Researcher: The target is the RNase III domain of putative ribonuclease 3 from Frog virus 3: AKSVKDKYIPVIVGRRDLWNKVFTPKSVNPDDNYEALEIVGDGVASYFFPSYFLKRFPQLNSPKGVKTVARLKIYYGSKKSFSSIADSLGFWKFIRSGPVPVNPSTRESLLEDTFEAFLGAVCMAVD

The starting binder is a nanobody: QVQLVESGGGLVQPGGSLRLSCAASRSILGGSETGWYRQAPGKERESVASHFGRGVTYYADSVKGRFTISRDNAKNTVYLQMNSLKPEDTAVYYCTTFHIFLGLESWGQGTQVTVSS

Here is the predicted structure of the unmutated complex.
């Protein structure tokens, strides 16, 4: 498998129940939204990024590499990183609209939450 | 779709310095890693340095402390400052971009660096 997009987006698209939840903020549907998937996704991200970077950069798998791995985990686990990745994946156009006004901060939070929910959905779908 | 063009390679004496530049044809997508790889004759390509954003970088042990990667987003350009060059740094250097989630990967054509007296 080459990328998360190529491997997992088709899987989630085929699970309409998960796809719909991933893109539904609490403000749109308080009874059926992405929040539970978001909790799962937070854990998935914490595992995925360090694991990925240790494989990608084998020299980091040593005491000398620990600081770099820790910095990469913090960087990729940040709100800005999650929202940027989600935006690059094209998620914005699928996020359902609600009554809450959208500004740059709200947009960033919705993208962040949706990305975490996507990771949670992937975990649930491939389990 | 992003085209990358390297420049700044050449012949330099041991202990010398070079600055490699990599011009991108358009803005690099958010969430992308940019980096430099090198390949010496008869050897496999190896990662030299990567820049992930907001000051987060990776350096191969063989170049740590001697090479510095930086990025100028306004100019769509990635730099590799190479100091204290050694003959074993002789290689073709390739600029790369990679987006882990989209699987987008781009490579430049390479620029030759030769460290010899």
């Amino acid at each position: 498998a080459k990328s998360v997009k190529d491997k997992y987006i088709p899987v989630i698209v085929g699970r309409r129940d998960l796809w719909n939840k991933v893109f539904t903020p609490k403000s749109v549907n308080p009874d059926d939204n992405y929040e539970a998937l978001e909790i799962v996704g937070d854990g998935v991200a914490s595992y995925f990024f360090p694991s990925y970077f240790l494989k990608r950069f084998p020299q980091l798998n040593s005491p000398k590499g620990v600081k770099t791995v820790a910095r990469l985990k913090i960087y990729y686990g940040s709100k800005k990183s999650f929202s940027s990745i989600a935006d690059s994946l094209g998620f914005w156009k699928f996020i359902r609209s609600g009554p809450v006004p959208v500004n740059p901060s709200t947009r960033e939070s919705l993208l962040e939450d949706t990305f975490e929910a996507f990771l949670g959905a992937v975990c649930m779908a491939v389990d | 779709q992003v085209q990358l063009v390297e420049s700044g390679g050449g012949l330099v004496q041991p202990g010398g310095s070079l600055r490699l530049s990599c011009a991108a044809s358009r803005s690099i997508l958010g969430g992308s890693e940019t980096g430099w790889y090198r390949q010496a004759p008869g050897k496999e390509r190896e990662s030299v340095a990567s820049h992930f954003g907001r000051g987060v970088t990776y350096y191969a042990d063989s170049v740590k402390g001697r090479f510095t990667i930086s990025r100028d987003n306004a100019k769509n350009t990635v730099y590799l400052q190479m100091n204290s060059l050694k003959p074993e740094d002789t290689a073709v250097y390739y600029c790369t971009t990679f987006h882990i989630f989209l699987g987008l990967e781009s490579w430049g054509q390479g620029t030759q660096v030769t460290v010899s007296s």

How does it sit, numbering each chain sequentially?

Modeller: Its CDR2 residues F52, R54, V56 and Y58 cover a largely nonpolar patch including target F57, L60, L72 and Y75. In CDR3, I100 meets target F48 and Y52, F101 nestles among V4, F49, I85 and F115, and L102 rests against S88 and L89. In CDR1, E33 forms a salt bridge with target R56. All structures and binding changes here are computed predictions, not measurements. Each trial builds on the best design so far, the reference.

Researcher: Does Y58I push affinity up or down?

Modeller: Up, by prediction, so it becomes the reference. Isoleucine keeps tyrosine's contacts with target F57 and L60 and adds T68. A compact, branched hydrophobe may fit better here, though hydrogen bonds also shift elsewhere.

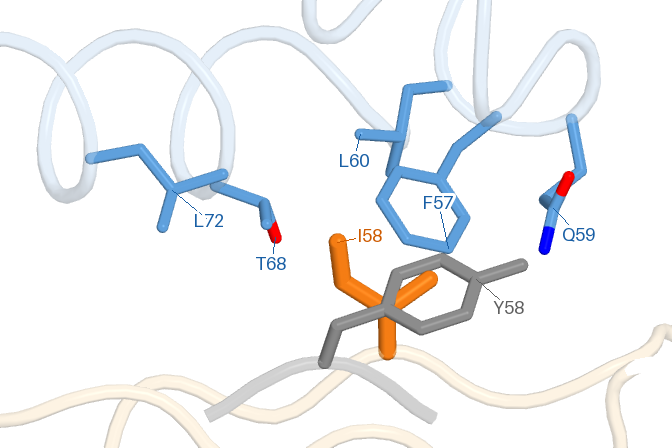
Y58I, with the old side chain gray, the new orange, and target residues including F57, L60 and T68 blue. Here and below, any dashes link polar atoms that lie close in one sampled model; the text goes by what most predictions agree on, which may be fewer bonds.

Researcher: How does F98L in CDR3 change affinity?

Modeller: Predicted affinity stays about the same, as neither residue seems to contribute much: both only graze target Y52 and R56. The reference stands.

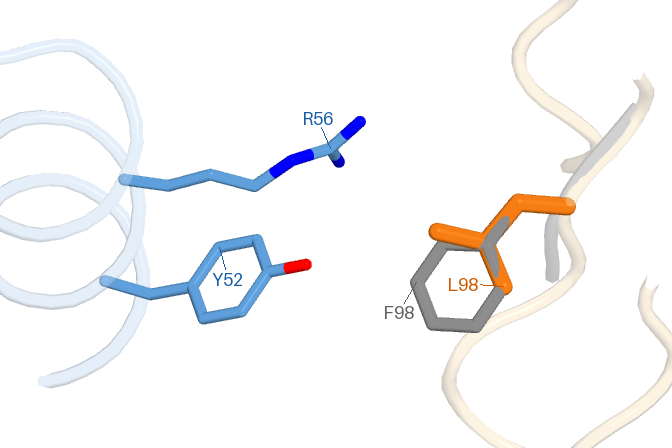
F98L beside target Y52 and R56.

Researcher: Does I58L/L102T improve binding?

Modeller: No, modelled binding is far worse. Leucine 58 retains target F57 and L60 but loses T68, while threonine 102 still meets S88 and L89. Hydrogen bonds to target R56 and Q59 also disappear. Altered branching at 58 or less nonpolar surface at 102 could be responsible; this trial cannot separate them.

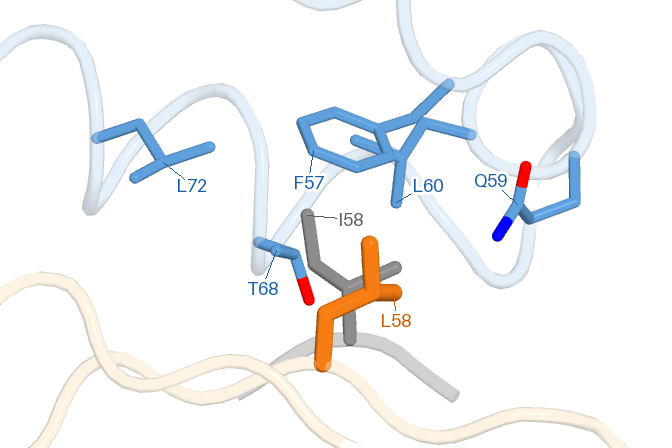
I58L beside target F57, L60 and T68.

Researcher: In which direction does G53F push binding?

Modeller: Nowhere much in the prediction, so glycine stays. This CDR2 position goes from skimming target Y75 to lying against L72 and Y75. The contacts don't explain why that brings no gain.

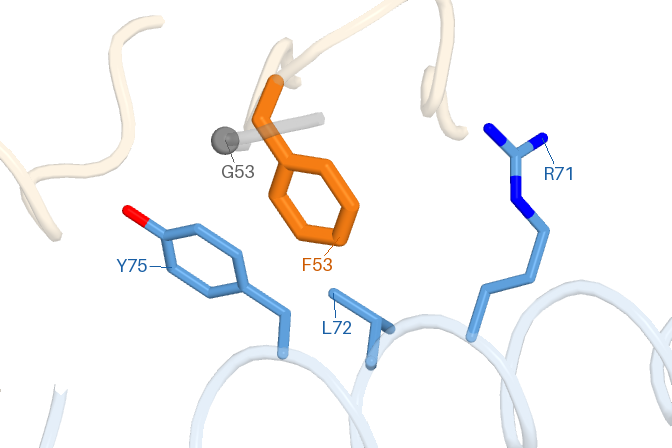
G53F near target R71, L72 and Y75.

Researcher: What's the verdict on L29S?

Modeller: Indifferent: no real computed change, and it is not kept. The CDR1 leucine only brushes target S88 and serine makes no lasting contact, so there is probably little to lose.

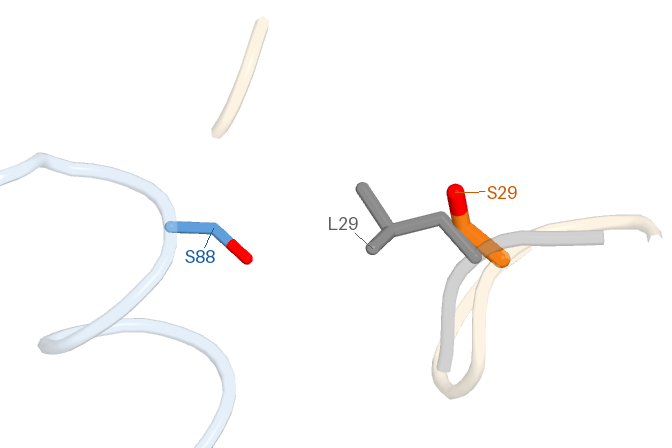
L29S near target S88.

Researcher: Would you expect L102Q to move affinity up or down?

Modeller: Down, the model says. Glutamine adds hydrogen bonds with target S3 and S88 but gives up leucine's contact with L89. Polar groups pay a price for shedding water, so those bonds may not make up for the lost hydrophobic contact.

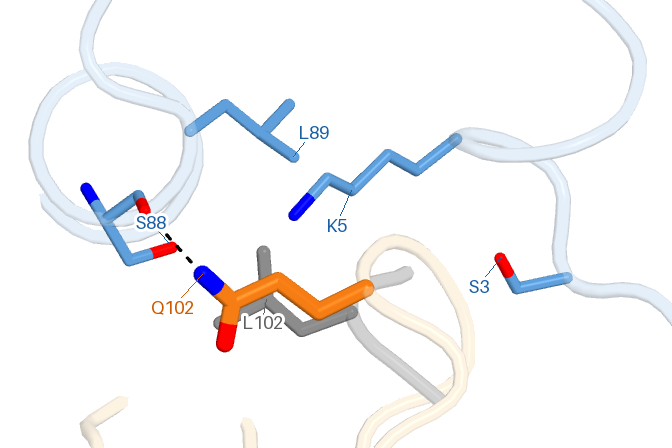
L102Q with target S3, S88 and L89.

Researcher: How does I58N change affinity?

Modeller: It lowers predicted affinity sharply. The binder cannot be placed reliably, so its new contacts are unknown. A polar amide plausibly suits target F57 and L60 much less well than isoleucine does.

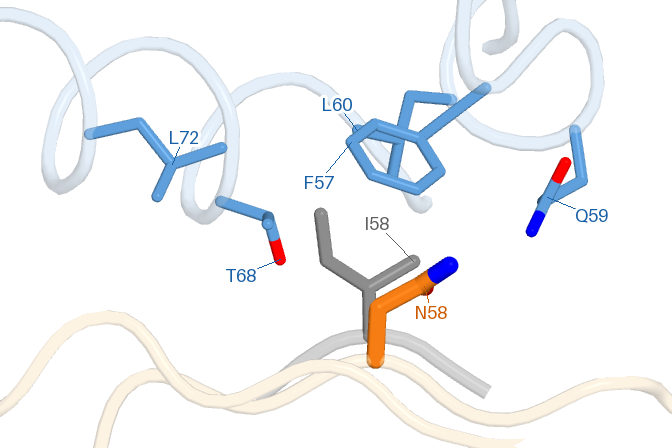
I58N with target F57, L60 and T68.

Researcher: Does V56R/F101L improve binding?

Modeller: No, it is predicted to bind far worse. The binder's new arginine keeps valine's contacts with target R71 and L72 and adds Y75, but brings a positive charge near R71. Leucine 101 gains target F48 while losing V4 and the backbone hydrogen bond to K5. Either replacement could be costly.

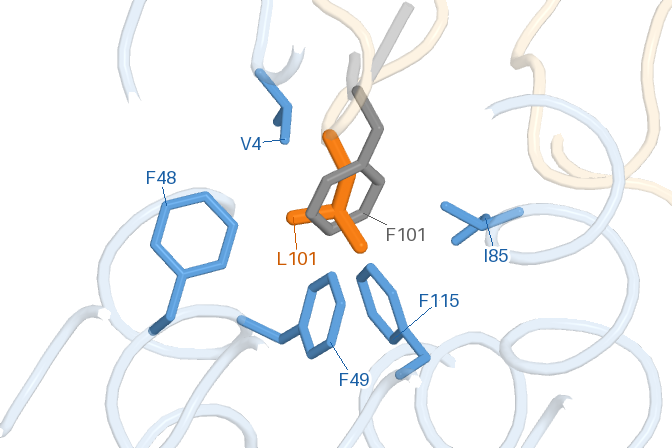
F101L among target V4, F48, F49, I85 and F115.

Researcher: Which way does I100P push binding?

Modeller: Upward in the model, and it joins the reference. Isoleucine touches target F48 and Y52, whereas proline meets Y52, F53 and Y76. Binder F98, F101 and L102 also gain contacts, with target Y52, L119 and I85 respectively. Proline's ring suits aromatic faces and may hold CDR3 in a helpful shape.

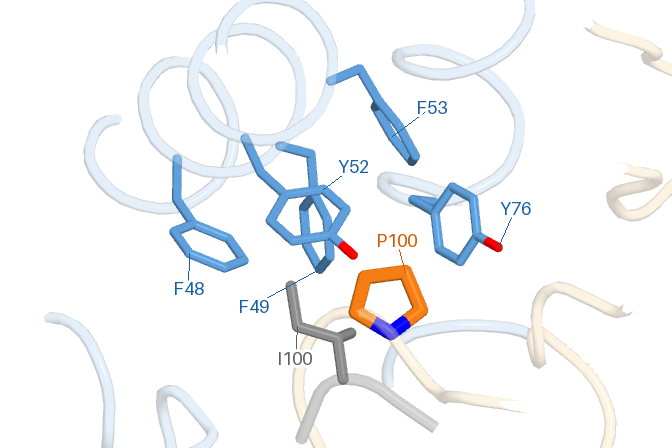
I100P among target F48, Y52, F53 and Y76.

Researcher: What's the binding verdict on E33R?

Modeller: Unfavorable: weaker predicted binding. The salt bridge to target R56 is gone, and arginine makes only glancing contact with F57 and Y76. Trading a complementary charge for a like one is the likely cost.

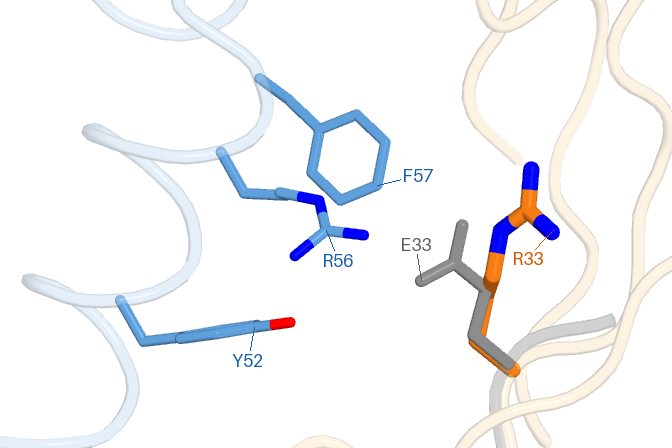
E33R beside target Y52, R56 and F57.

Researcher: I'd welcome your opinion on whether P100K moves affinity up or down.

Modeller: Far down, by prediction. Lysine keeps target Y52 but loses proline's contacts with F53 and Y76, and backbone hydrogen bonds to target Y75 and R71 vanish elsewhere. A flexible, charged chain seems ill suited to this aromatic site.

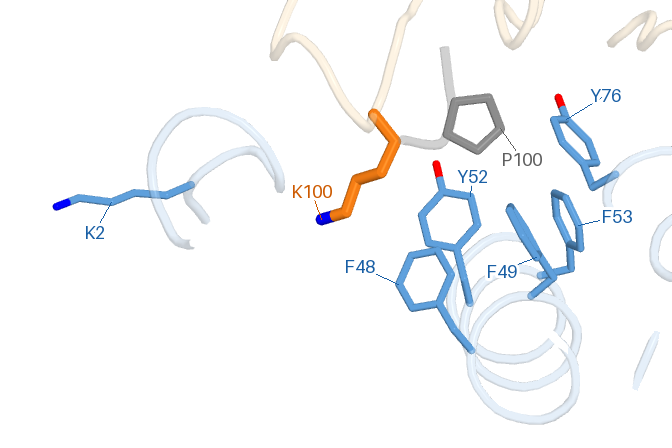
P100K among target Y52, F53 and Y76.

Researcher: What does G30R do to affinity?

Modeller: It is expected to leave it about unchanged, and is not adopted. In CDR1, glycine lightly touches target Y75 and S84; arginine lies against both and reaches K80. Repulsion from that lysine might offset the added contact.

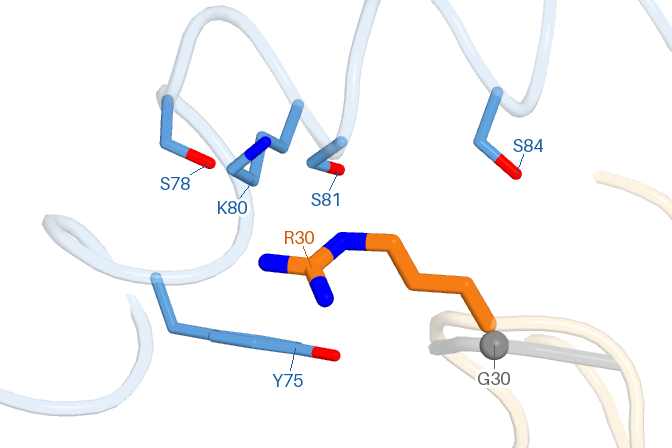
G30R near target Y75, K80 and S84.

Researcher: Does S50L improve binding?

Modeller: No, it's roughly neutral in the model, so serine stays. Both side chains meet target F57 from CDR2, and leucine finds no further partner. Elsewhere, binder F98 loses its packing against target Y52.

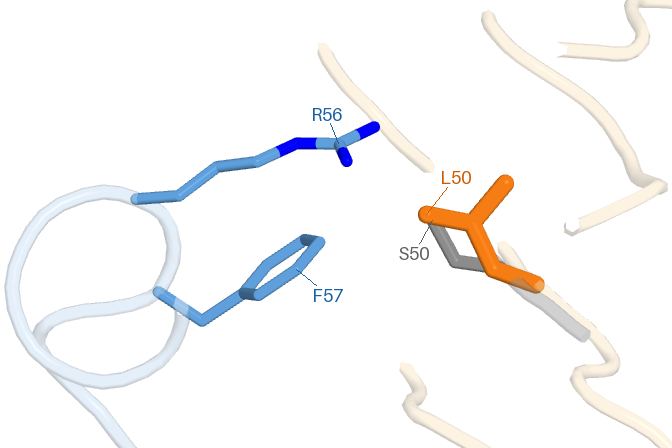
S50L beside target R56 and F57.

Researcher: In which direction does S32G/F101L push binding?

Modeller: Downward, as computed. Position 32 in CDR1 grazes target Y76 either way. Leucine 101 holds target F48, F49 and F115 but loses V4, I85 and L119. That suggests it underfills the pocket, although glycine could also loosen CDR1.

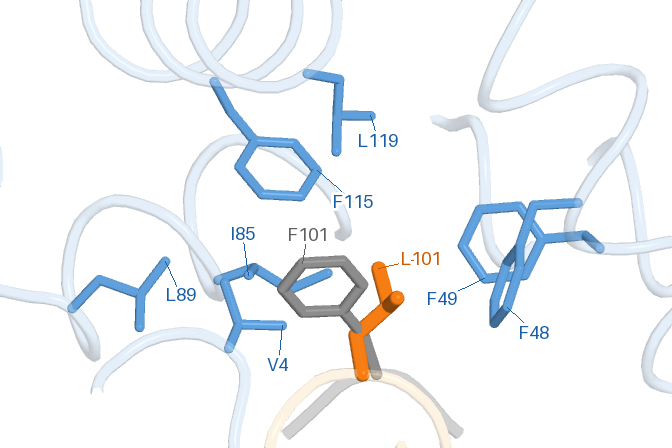
F101L among target V4, F48, F49, I85, F115 and L119.

Researcher: What's the verdict on F98H?

Modeller: Favorable: stronger predicted binding, and it enters the reference. Phenylalanine leans on target Y52, while histidine hydrogen-bonds to it. Since leucine made no difference on an earlier reference, the polar ring is probably what helps.

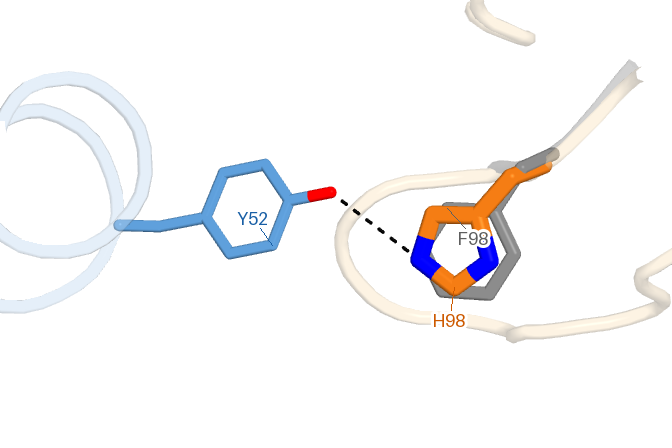
F98H beside target Y52.

Researcher: Does T34L/R54G send affinity up or down?

Modeller: Up, the model predicts, and both are carried forward. Position 34 in CDR1 has no persistent target contact before or after. Glycine 54 gives up arginine's contact with target Y75 but preserves the backbone hydrogen bond to R71. Binder G53 gains one to target Y76, while I58 loses T68. Glycine may let CDR2 settle, or leucine may act within the nanobody; neither is tested alone.

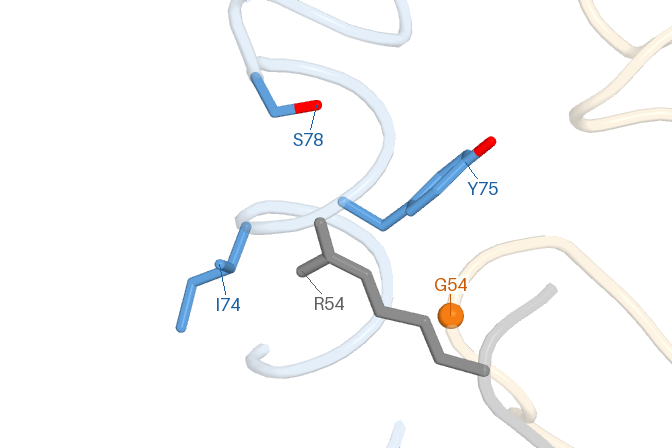
R54G near target I74, Y75 and S78.

Researcher: How does G55F change affinity?

Modeller: It lowers modelled affinity. Glycine scarcely reaches target R71, while phenylalanine lies against R71 and Y75. However, binder G53 and G54 lose their backbone hydrogen bonds to target Y76 and R71, suggesting this CDR2 turn needs glycine's freedom.

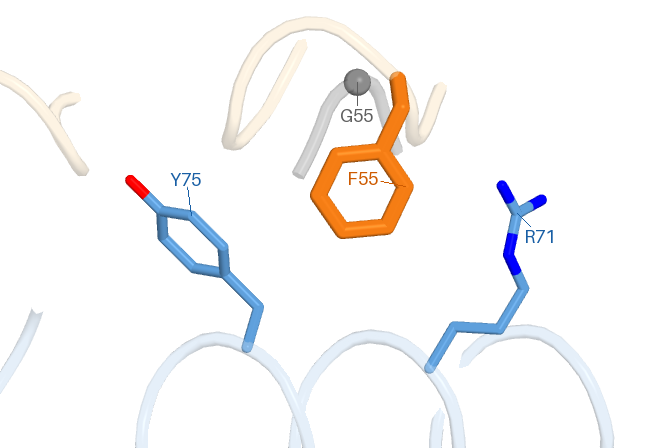
G55F beside target R71 and Y75.

Researcher: Which design comes out best overall?

Modeller: The one carrying T34L/R54G/Y58I/F98H/I100P: QVQLVESGGGLVQPGGSLRLSCAASRSILGGSELGWYRQAPGKERESVASHFGGGVTIYADSVKGRFTISRDNAKNTVYLQMNSLKPEDTAVYYCTTHHPFLGLESWGQGTQVTVSS

It is predicted to bind far better than the start, with a confidently modelled interface.

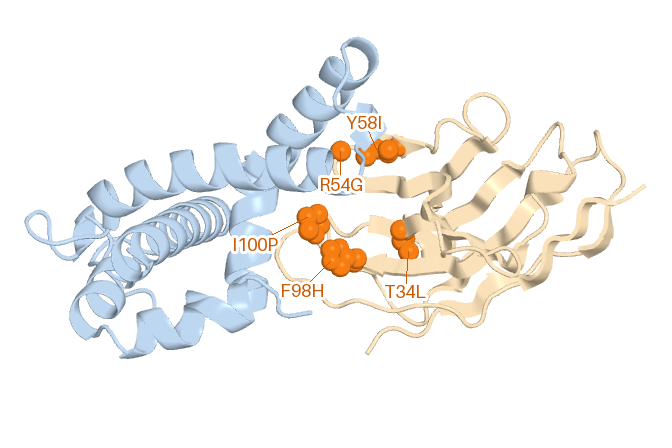
The final complex, with the target pale blue, the binder pale orange and side chains that differ from the start as orange spheres.

Researcher: What does this target want from a binder?

Modeller: The predictions favor closely fitted nonpolar side chains on two adjoining patches. In CDR3, that means proline at 100 against target Y52, F53 and Y76, phenylalanine at 101 in the pocket around F49 and F115, and leucine at 102 against I85 and L89. In CDR2, it means isoleucine at 58 on target F57 and L60, supported by the binder's unchanged F52 and V56.

Around these, they favor an acid at binder position 33 for target R56, histidine at 98 for target Y52, and a glycine-rich turn at 53 to 55 whose backbone bonds to target Y76 and R71. They disfavor polar amides at binder positions 58 and 102, positive charge at 33 or 100, bulk at 55, and probably a smaller side chain at 101. Extra bulk at 30, 50 or 53 brings no predicted gain, even where it adds contacts.